The target was a transcription regulator PadR N-terminal domain-containing protein from the TACK group.

Target sequence: MMFLEKISREMRERIVKGFLDIAIMAKLREGNPMSGYDVIAFVHEEFGILLSSGTVYSVLYSMERNGLVRGMWTKRKRVYKLTGRGEEIIKAVLNLIEEIQKTVKLLIGSK

Starting binder sequence: MSAEEIKEEFLKGFKERLEDFKEDFEEKFKDKGDDKLKEELKEVFLEILNRFLEIVKKAVKDDE

Structure prediction before any mutation:
Amino acid sequence: MMFLEKISREMRERIVKGFLDIAIMAKLREGNPMSGYDVIAFVHEEFGILLSSGTVYSVLYSMERNGLVRGMWTKRKRVYKLTGRGEEIIKAVLNLIEEIQKTVKLLIGSK
Amino acid sequence: MSAEEIKEEFLKGFKERLEDFKEDFEEKFKDKGDDKLKEELKEVFLEILNRFLEIVKKAVKDDE
């Protein structure tokens, strides 16, 4: 593996981990509850990255502590769904897309 | 919290996350000074951010 390709993979993983809560909330807003395995598959499908189960459950636990999602048991697995607070936050993100894009250009585009 | 307060808290946190990422990448490459590498990492970041924004935009369609 070339040095540049390894750094690119590490950067992708760090960015994905850093914004995983937003991605989970957006996907949950589509209506289907998600298990930790569903999150792993979602991230792999979207970003080509295979996160560890420990990483994913750590994020879900933190989101549940902050009231963004709520876990519930089905037959054999714990699934998560969006709370009212999580819904309000993802709606706020949607209203801020242009400001988010401006902030990225200012911080990343300035060398 | 009001909708405006939620937006303000999110933007503040988002900006902090971006600055943390910028600092991490700058530290990782401070001894290399390679402009090609910096430009490639910027392209990777923009690619991932665009993917996140597409995921977020898809979530809006149910509100229309």
């Amino acid at each position: 593996m070339m040095f540049l390709e390894k750094i690119s993979r590490e950067m992708r993983e760090r960015i994905v981990k850093g914004f995983l809560d937003i991605a989970i909330m957006a996907k949950l807003r589509e209506g289907n509850p998600m298990s930790g395995y569903d999150v792993i598959a979602f991230v792999h499908e979207e970003f080509g990255i295979l996160l560890s189960s420990g990483t994913v459950y750590s994020v879900l636990y933190s989101m549940e502590r902050n009231g963004l999602v709520r876990g519930m048991w089905t037959k054999r697995k714990r699934v998560y769904k969006l709370t009212g607070r999580g819904e309000e936050i993802i709606k706020a993100v949607l209203n801020l897309i242009e400001e988010i894009q401006k902030t990225v250009k200012l911080l990343i585009g300035s060398k | 919290m009001s909708a405006e307060e939620i937006k303000e808290e999110f933007l503040k946190g988002f900006k902090e996350r971006l600055e943390d990422f910028k600092e991490d990448f700058e530290e990782k490459f401070k001894d290399k000074g390679d402009d090609k590498l910096k430009e490639e990492l910027k392209e990777v970041f923009l690619e991932i951010l665009n993917r996140f924004l597409e995921i977020v935009k898809k979530a809006v369609k149910d509100d229309e």

Every structure and every effect on binding described here was predicted by computer, not measured.

Let's begin with the mutation F52->R, in the binder's second helix. F52 lay against the target's V16, F19, A23 and F47. With F52->R in place, predicted binding was far weaker than for the running best, at this point the starting design. No reliable bound structure emerged, so there were no new contacts to inspect. Presumably this greasy patch had nothing to offer a buried positive charge.

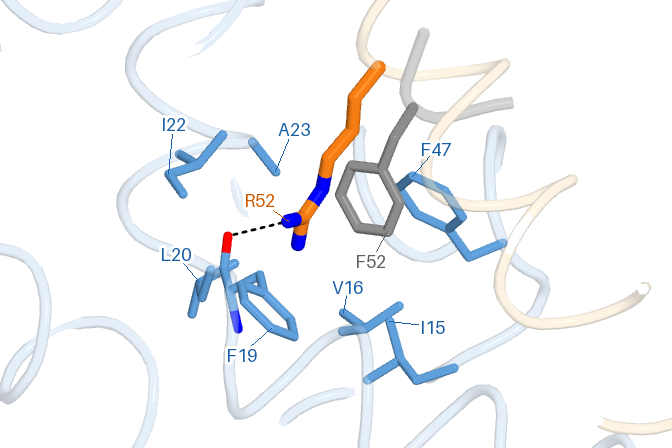
F52->R near the target's V16, F19, A23 and F47, with the old side chain in gray, the new one in orange and target residues in blue. Throughout, dashed lines are the polar contacts of just the one model drawn; the discussion ignores those that don't recur across predictions.

The next variant paired E26->W in the binder's first helix with R51->M in its second. E26 had no consistent partner, while R51 rested on the target's F47 and hydrogen-bonded to the backbone of E46. In silico, affinity was on par with the running best, and neither mutation was kept. W26 reached the target's M11, and M51 held on to F47 without the hydrogen bond. A gain may have offset a loss, or neither may have mattered much.

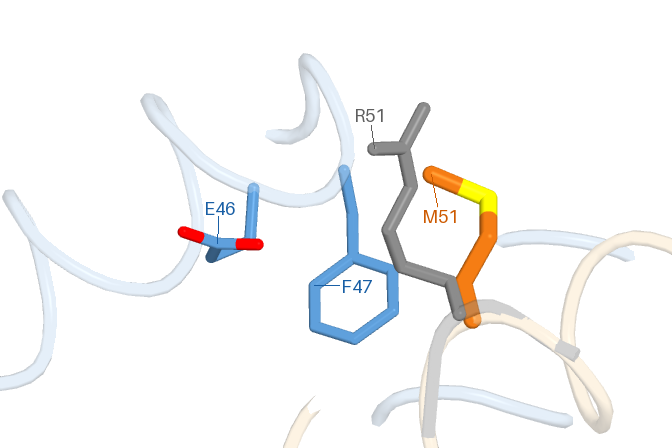
R51->M beside the target's E46 and F47.

Now consider R17->E, in the first helix. R17 formed a salt bridge with the target's D21, hydrogen-bonded to the backbone of G18 and leaned on F19. Put simply, the mutation was predicted to make this binder stick far less tightly, and it was dropped. The complex could not be modelled with confidence. Glutamate cannot donate that hydrogen bond, and it would probably be repelled by D21.

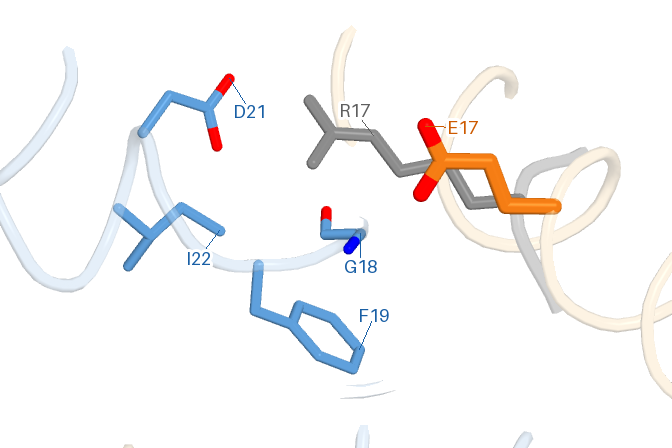
R17->E with the target's G18, F19 and D21.

Farther along that helix came D24->E, at a residue that made a salt bridge with the target's R14. This variant's predicted affinity rose above the running best, and it took over that role. E24 kept the salt bridge and also lay against R14. The extra methylene probably let the same charge meet the arginine more comfortably.

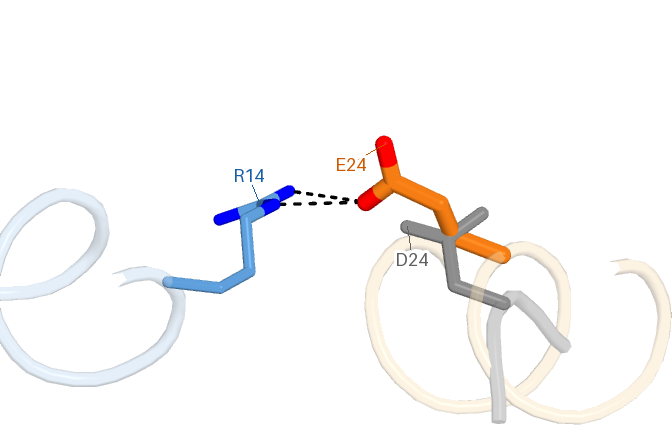
D24->E next to the target's R14.

Then came F52->W, at the phenylalanine nestled among the target's V16, F19, A23 and F47. With tryptophan in place, modelled binding was weaker than for the running best. W52 touched F19 and I22 and hydrogen-bonded to the backbone of F19, but it lost V16, A23 and F47. Being aromatic was evidently not enough, and the larger ring seemed unable to sit where phenylalanine had.

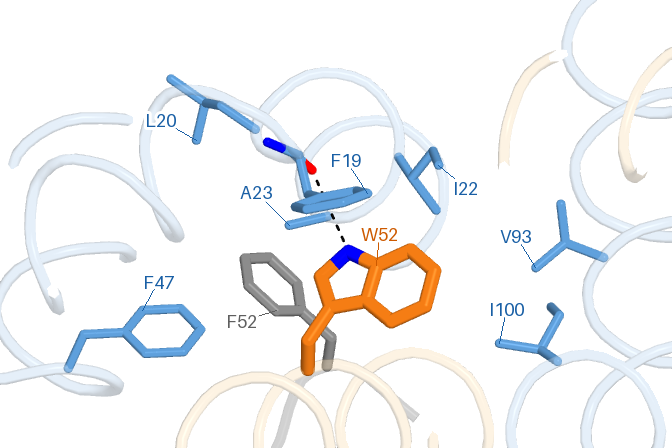
F52->W among the target's F19, I22, A23 and F47.

L18->F changed a first-helix leucine that touched the target's T103, V104 and L107. In silico, affinity declined relative to the running best. F18 retained L107 and found F19, but gave up T103 and V104. A flat, rigid ring probably followed the surface of that target helix less well than a branched leucine.

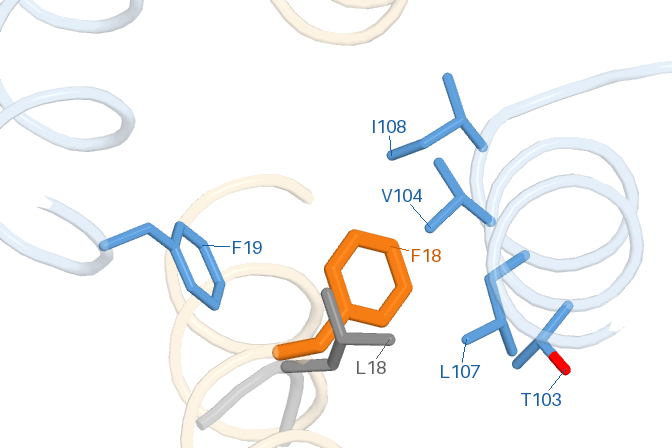
L18->F with the target's F19, T103, V104 and L107.

One turn back on the binder was K15->L, where the lysine lay along the target's T103 and L107. The prediction was that this binder would stick much less tightly than the running best. L15 kept only T103, and nearby the binder's F10, L11 and F14 lost the target's I100, E99 and T103, respectively, though other contacts formed. The helix may have shifted, but the contacts do not fully explain so large a drop.

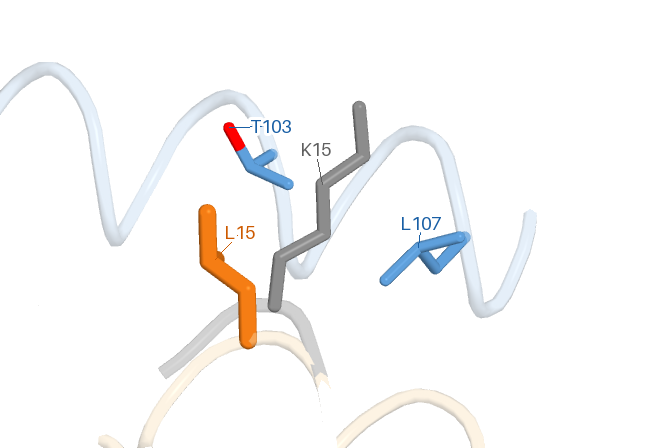
K15->L beside the target's T103 and L107.

K7->R altered a lysine near the start of the binder that rested on the target's A92, N95 and L96. The variant's affinity probably sank below the running best, going by the prediction. R7 kept L96 and formed a salt bridge with E99, while letting go of A92 and N95. The binder's L11 also lost E99, and its F14 and L18 lost T103. So a new salt bridge may not pay for the packing it disturbs.

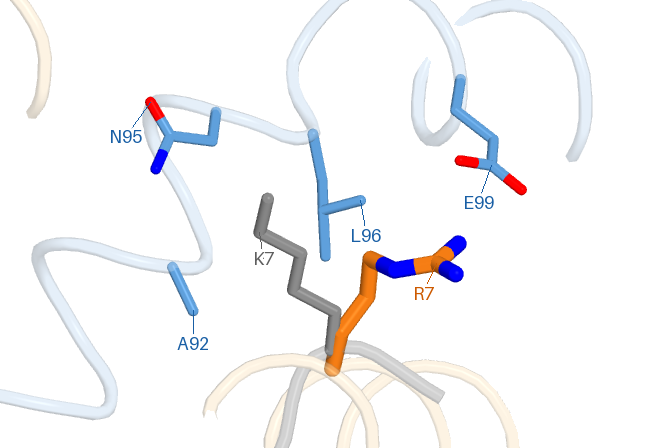
K7->R with the target's A92, N95, L96 and E99.

Over in the second helix, V56->I enlarged a valine that touched the target's I90, V93 and L94. With isoleucine in place, computed binding was about the same as for the running best, so valine stayed. I56 kept V93 and L94 and exchanged I90 for I22 and I97. This hydrophobic site apparently had room for another carbon, but no reward for it.

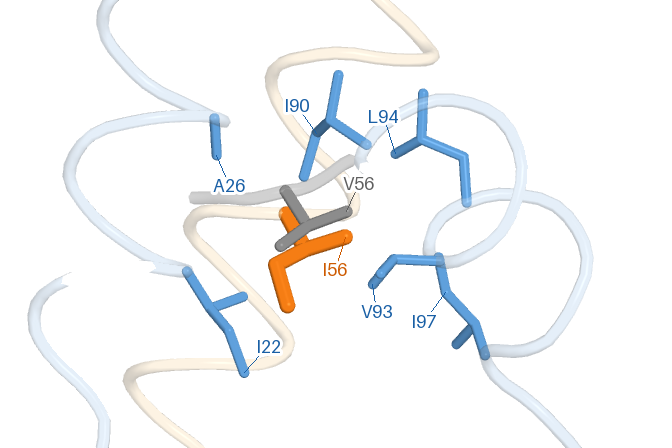
V56->I among the target's I22, I90, V93, L94 and I97.

Another variant shortened two second-helix leucines, with L37->A and L49->V. L37 only grazed the target's F3 and L4, and L49 contacted V104. In silico, affinity matched the running best, and the pair was not carried forward. A37 touched L4, and V49 still reached V104. With that nonpolar contact preserved, the smaller side chains seemed to give up little.

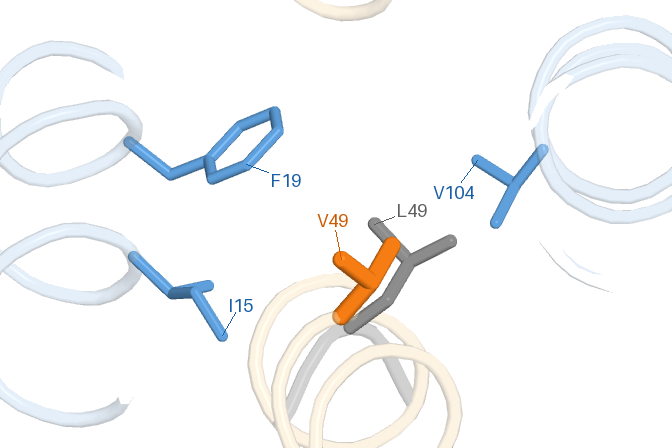
L49->V near the target's I15, F19 and V104.

Between those positions came V44->E, at a valine lying against the target's R12. Put simply, this binder was predicted to stick far more tightly, and it became the running best, carrying both E24 and E44. E44 still lay against R12, but added a salt bridge to it and a hydrogen bond to the target's S8. The binder's E47 lost its own bridge to R12, while its E64 gained one to R29. An acid probably suited this polar, positively charged spot much better than valine had.

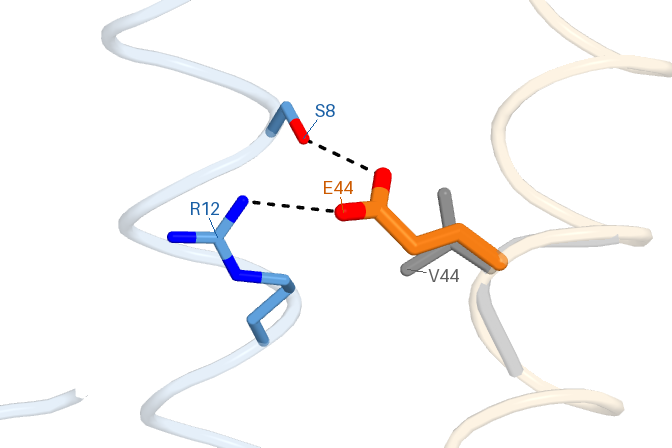
V44->E with the target's S8 and R12.

V56->M was made at the valine that now contacted the target's I90, V93, L94 and I97. Predicted affinity fell below the running best. M56 lost I90 but extended to I22 and I100, while the binder's A59 and K61 came away from the target's R29. Given that isoleucine had been tolerated, the longer, more flexible methionine may have nudged this end of the helix out of position.

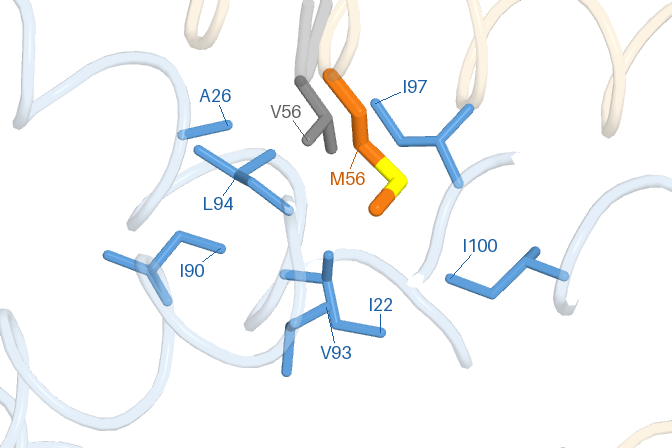
V56->M among the target's I22, I90, V93, L94, I97 and I100.

Just past the second helix, V60->K changed a loop residue that touched the target's L94. With lysine in place, modelled binding was stronger than for the running best, and K60 was carried forward. It touched the same L94, and the binder's L11 regained the target's L96, so the contacts say little about why. Perhaps lysine suited an exposed edge, where its carbon chain could cover L94 and its charge remain in water.

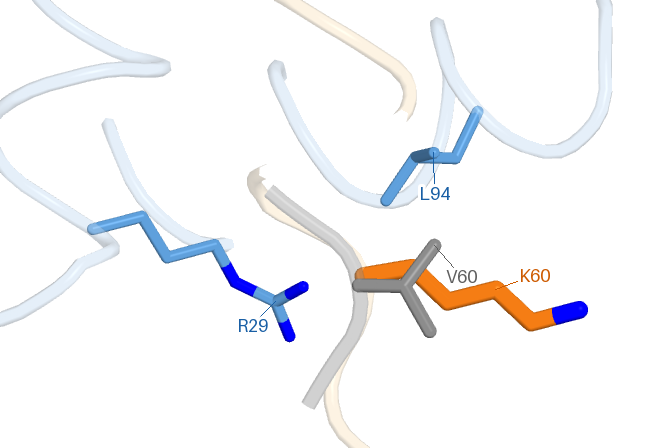
V60->K near the target's R29 and L94.

Two second-helix neighbors then changed together, F45->Y and L46->K. F45 contacted the target's I15 and I108, and L46 also touched I108. In silico, affinity improved, making this the running best. Y45 lay against M11 and I15, K46 stayed on I108, and the binder's L18 picked up the target's F19 and I108. Both new residues offer a nonpolar body with a polar tip, which may suit the rim of an interface, but neither can be credited alone.

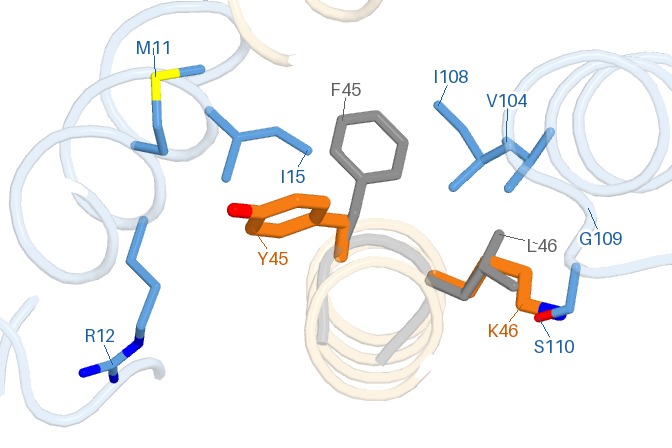
F45->Y and L46->K with the target's M11, I15 and I108.

Back in the first helix, F21->L replaced a ring that covered the target's M11, R14 and I15. This binder was expected to stick less tightly than the running best. L21 kept R14 and reached F19, but no longer touched M11 or I15. Leucine was probably too small to span the surface that the ring had covered.

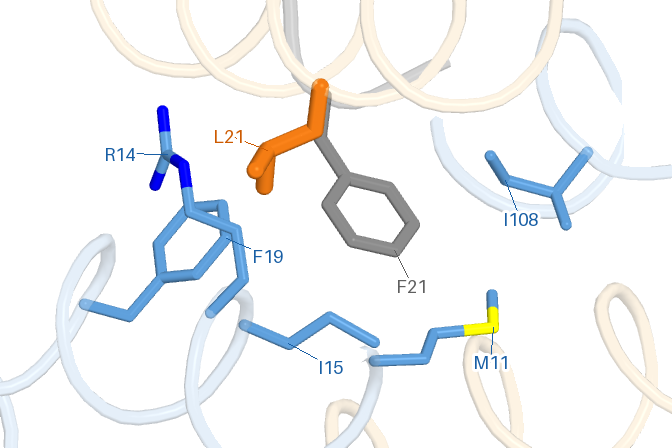
F21->L with the target's M11, R14, I15 and F19.

L49->Y was combined with K60->R. The binder's L49 by now sat among the target's I15, F19 and V104, and its K60 touched L94. The variant's computed affinity sank below the running best. R60 kept L94, whereas Y49 left I15 and F19 for I100 and Q101, retaining V104 and hydrogen-bonding to the backbone of Q101. A poorly fitting tyrosine is a plausible cause, although the arginine could have contributed.

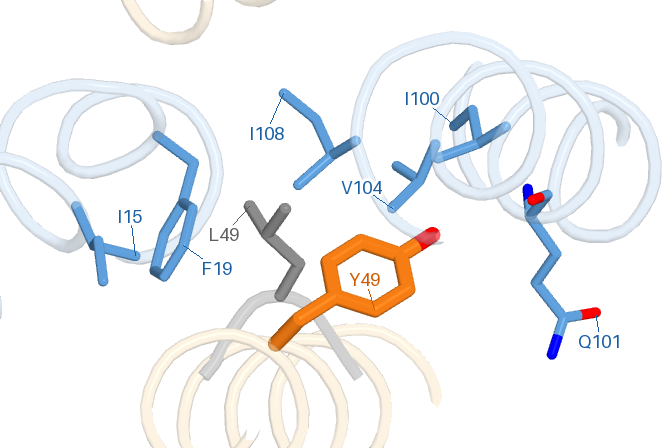
L49->Y among the target's I15, F19, I100, Q101 and V104.

R17->E was also made on this running best, where the arginine still engaged the target's G18 backbone, F19 and D21. With glutamate in place, predicted binding was far weaker. This time there was a structure to examine, and E17 merely brushed the target's R14 and F19, with both the salt bridge and the hydrogen bond gone. The gains made elsewhere apparently could not make up for reversing the charge opposite D21.

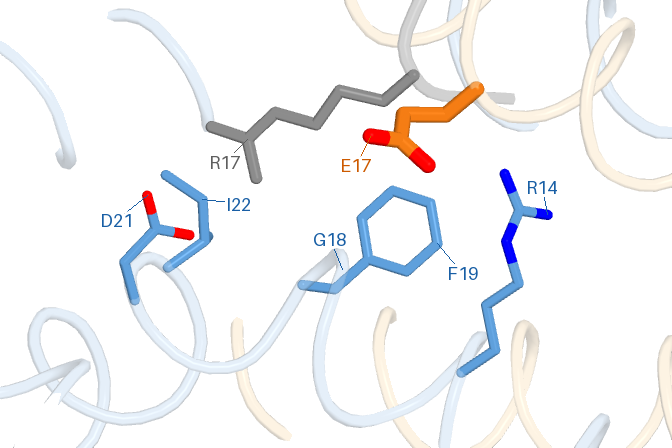
R17->E near the target's R14, G18, F19 and D21.

In the loop between the binder's helices, K32->R changed a lysine resting on the target's F3 and L4. In silico, affinity was level with the running best, so lysine stayed. R32 touched the same residues, suggesting that either long, basic side chain could serve at this edge.

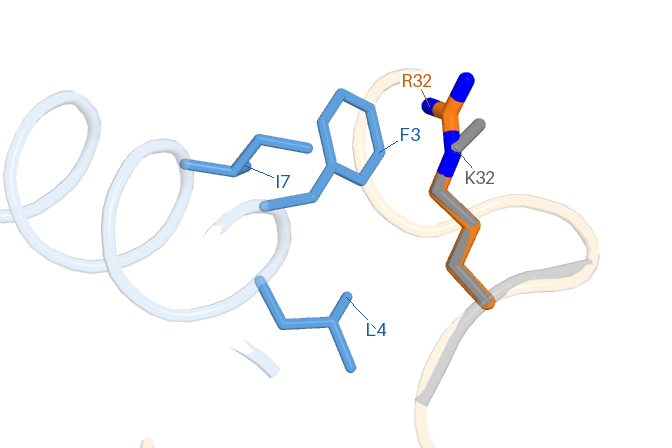
K32->R beside the target's F3 and L4.

L49->H changed, on its own, the binder leucine lying among the target's I15, F19 and V104. Put simply, it was predicted to loosen the binder's hold relative to the running best. H49 kept only V104, and the binder's R17 and L18 also lost the target's F19. Taken with the valine and tyrosine variants, this suggests that the site prefers a compact aliphatic side chain to a ring with polar atoms.

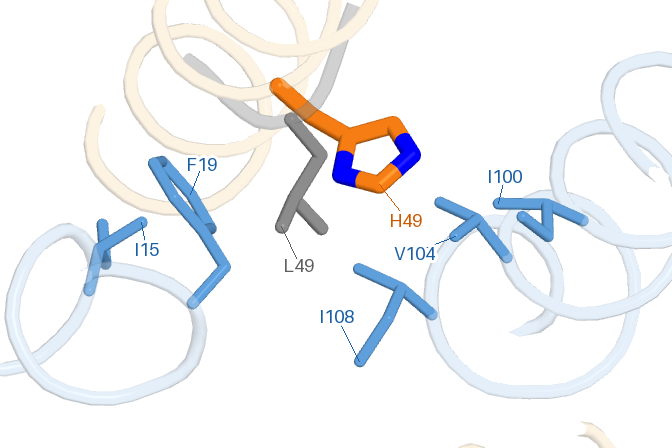
L49->H with the target's I15, F19 and V104.

The best design overall was therefore the one carrying D24->E, V44->E, F45->Y, L46->K and V60->K. Its interface was modelled with confidence, and its predicted binding was far stronger than the starting design's.

Final binder sequence: MSAEEIKEEFLKGFKERLEDFKEEFEEKFKDKGDDKLKEELKEEYKEILNRFLEIVKKAKKDDE

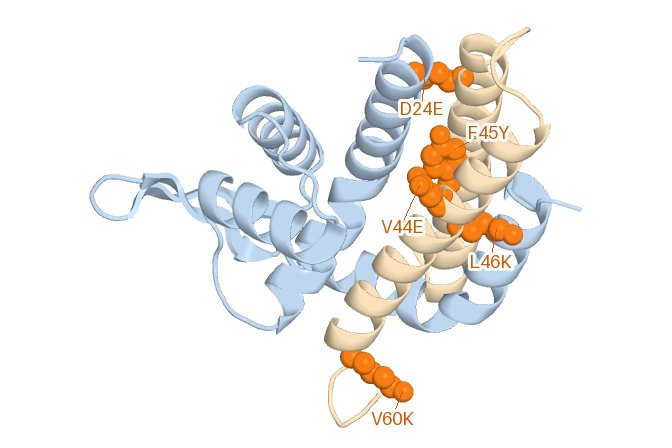
The whole final complex, with the target in pale blue, the binder in pale orange and the side chains that differ from the start as orange spheres.

So what does this target want from a binder? The predictions favor two helices laying well-fitted hydrophobic side chains across the target's I15, F19, F47 and the stretch from V93 to I108. On the binder, that means phenylalanine at 21 and 52, leucine at 18, leucine or perhaps valine at 49, and valine or isoleucine at 56. The binder's F10 and F14 also sit in this core, though they were never varied.

Around the core, the predictions favor matched charges: arginine at binder position 17 for the target's D21, and glutamates at 24 and 44 near the target's R14 and R12. V44->E gave the largest predicted gain, although its contacts did not persist in the final model. At the rim, they favor lysines at binder positions 7, 15 and 60, along with Y45 and K46 as a pair.

They argue against an acid at binder position 17, arginine at 7 or 52, leucine at 15 or 21, and bulkier, longer or more polar core residues such as F18, H49, W52 and M56. In these models, a new contact was often worth little when it displaced packing that already fitted.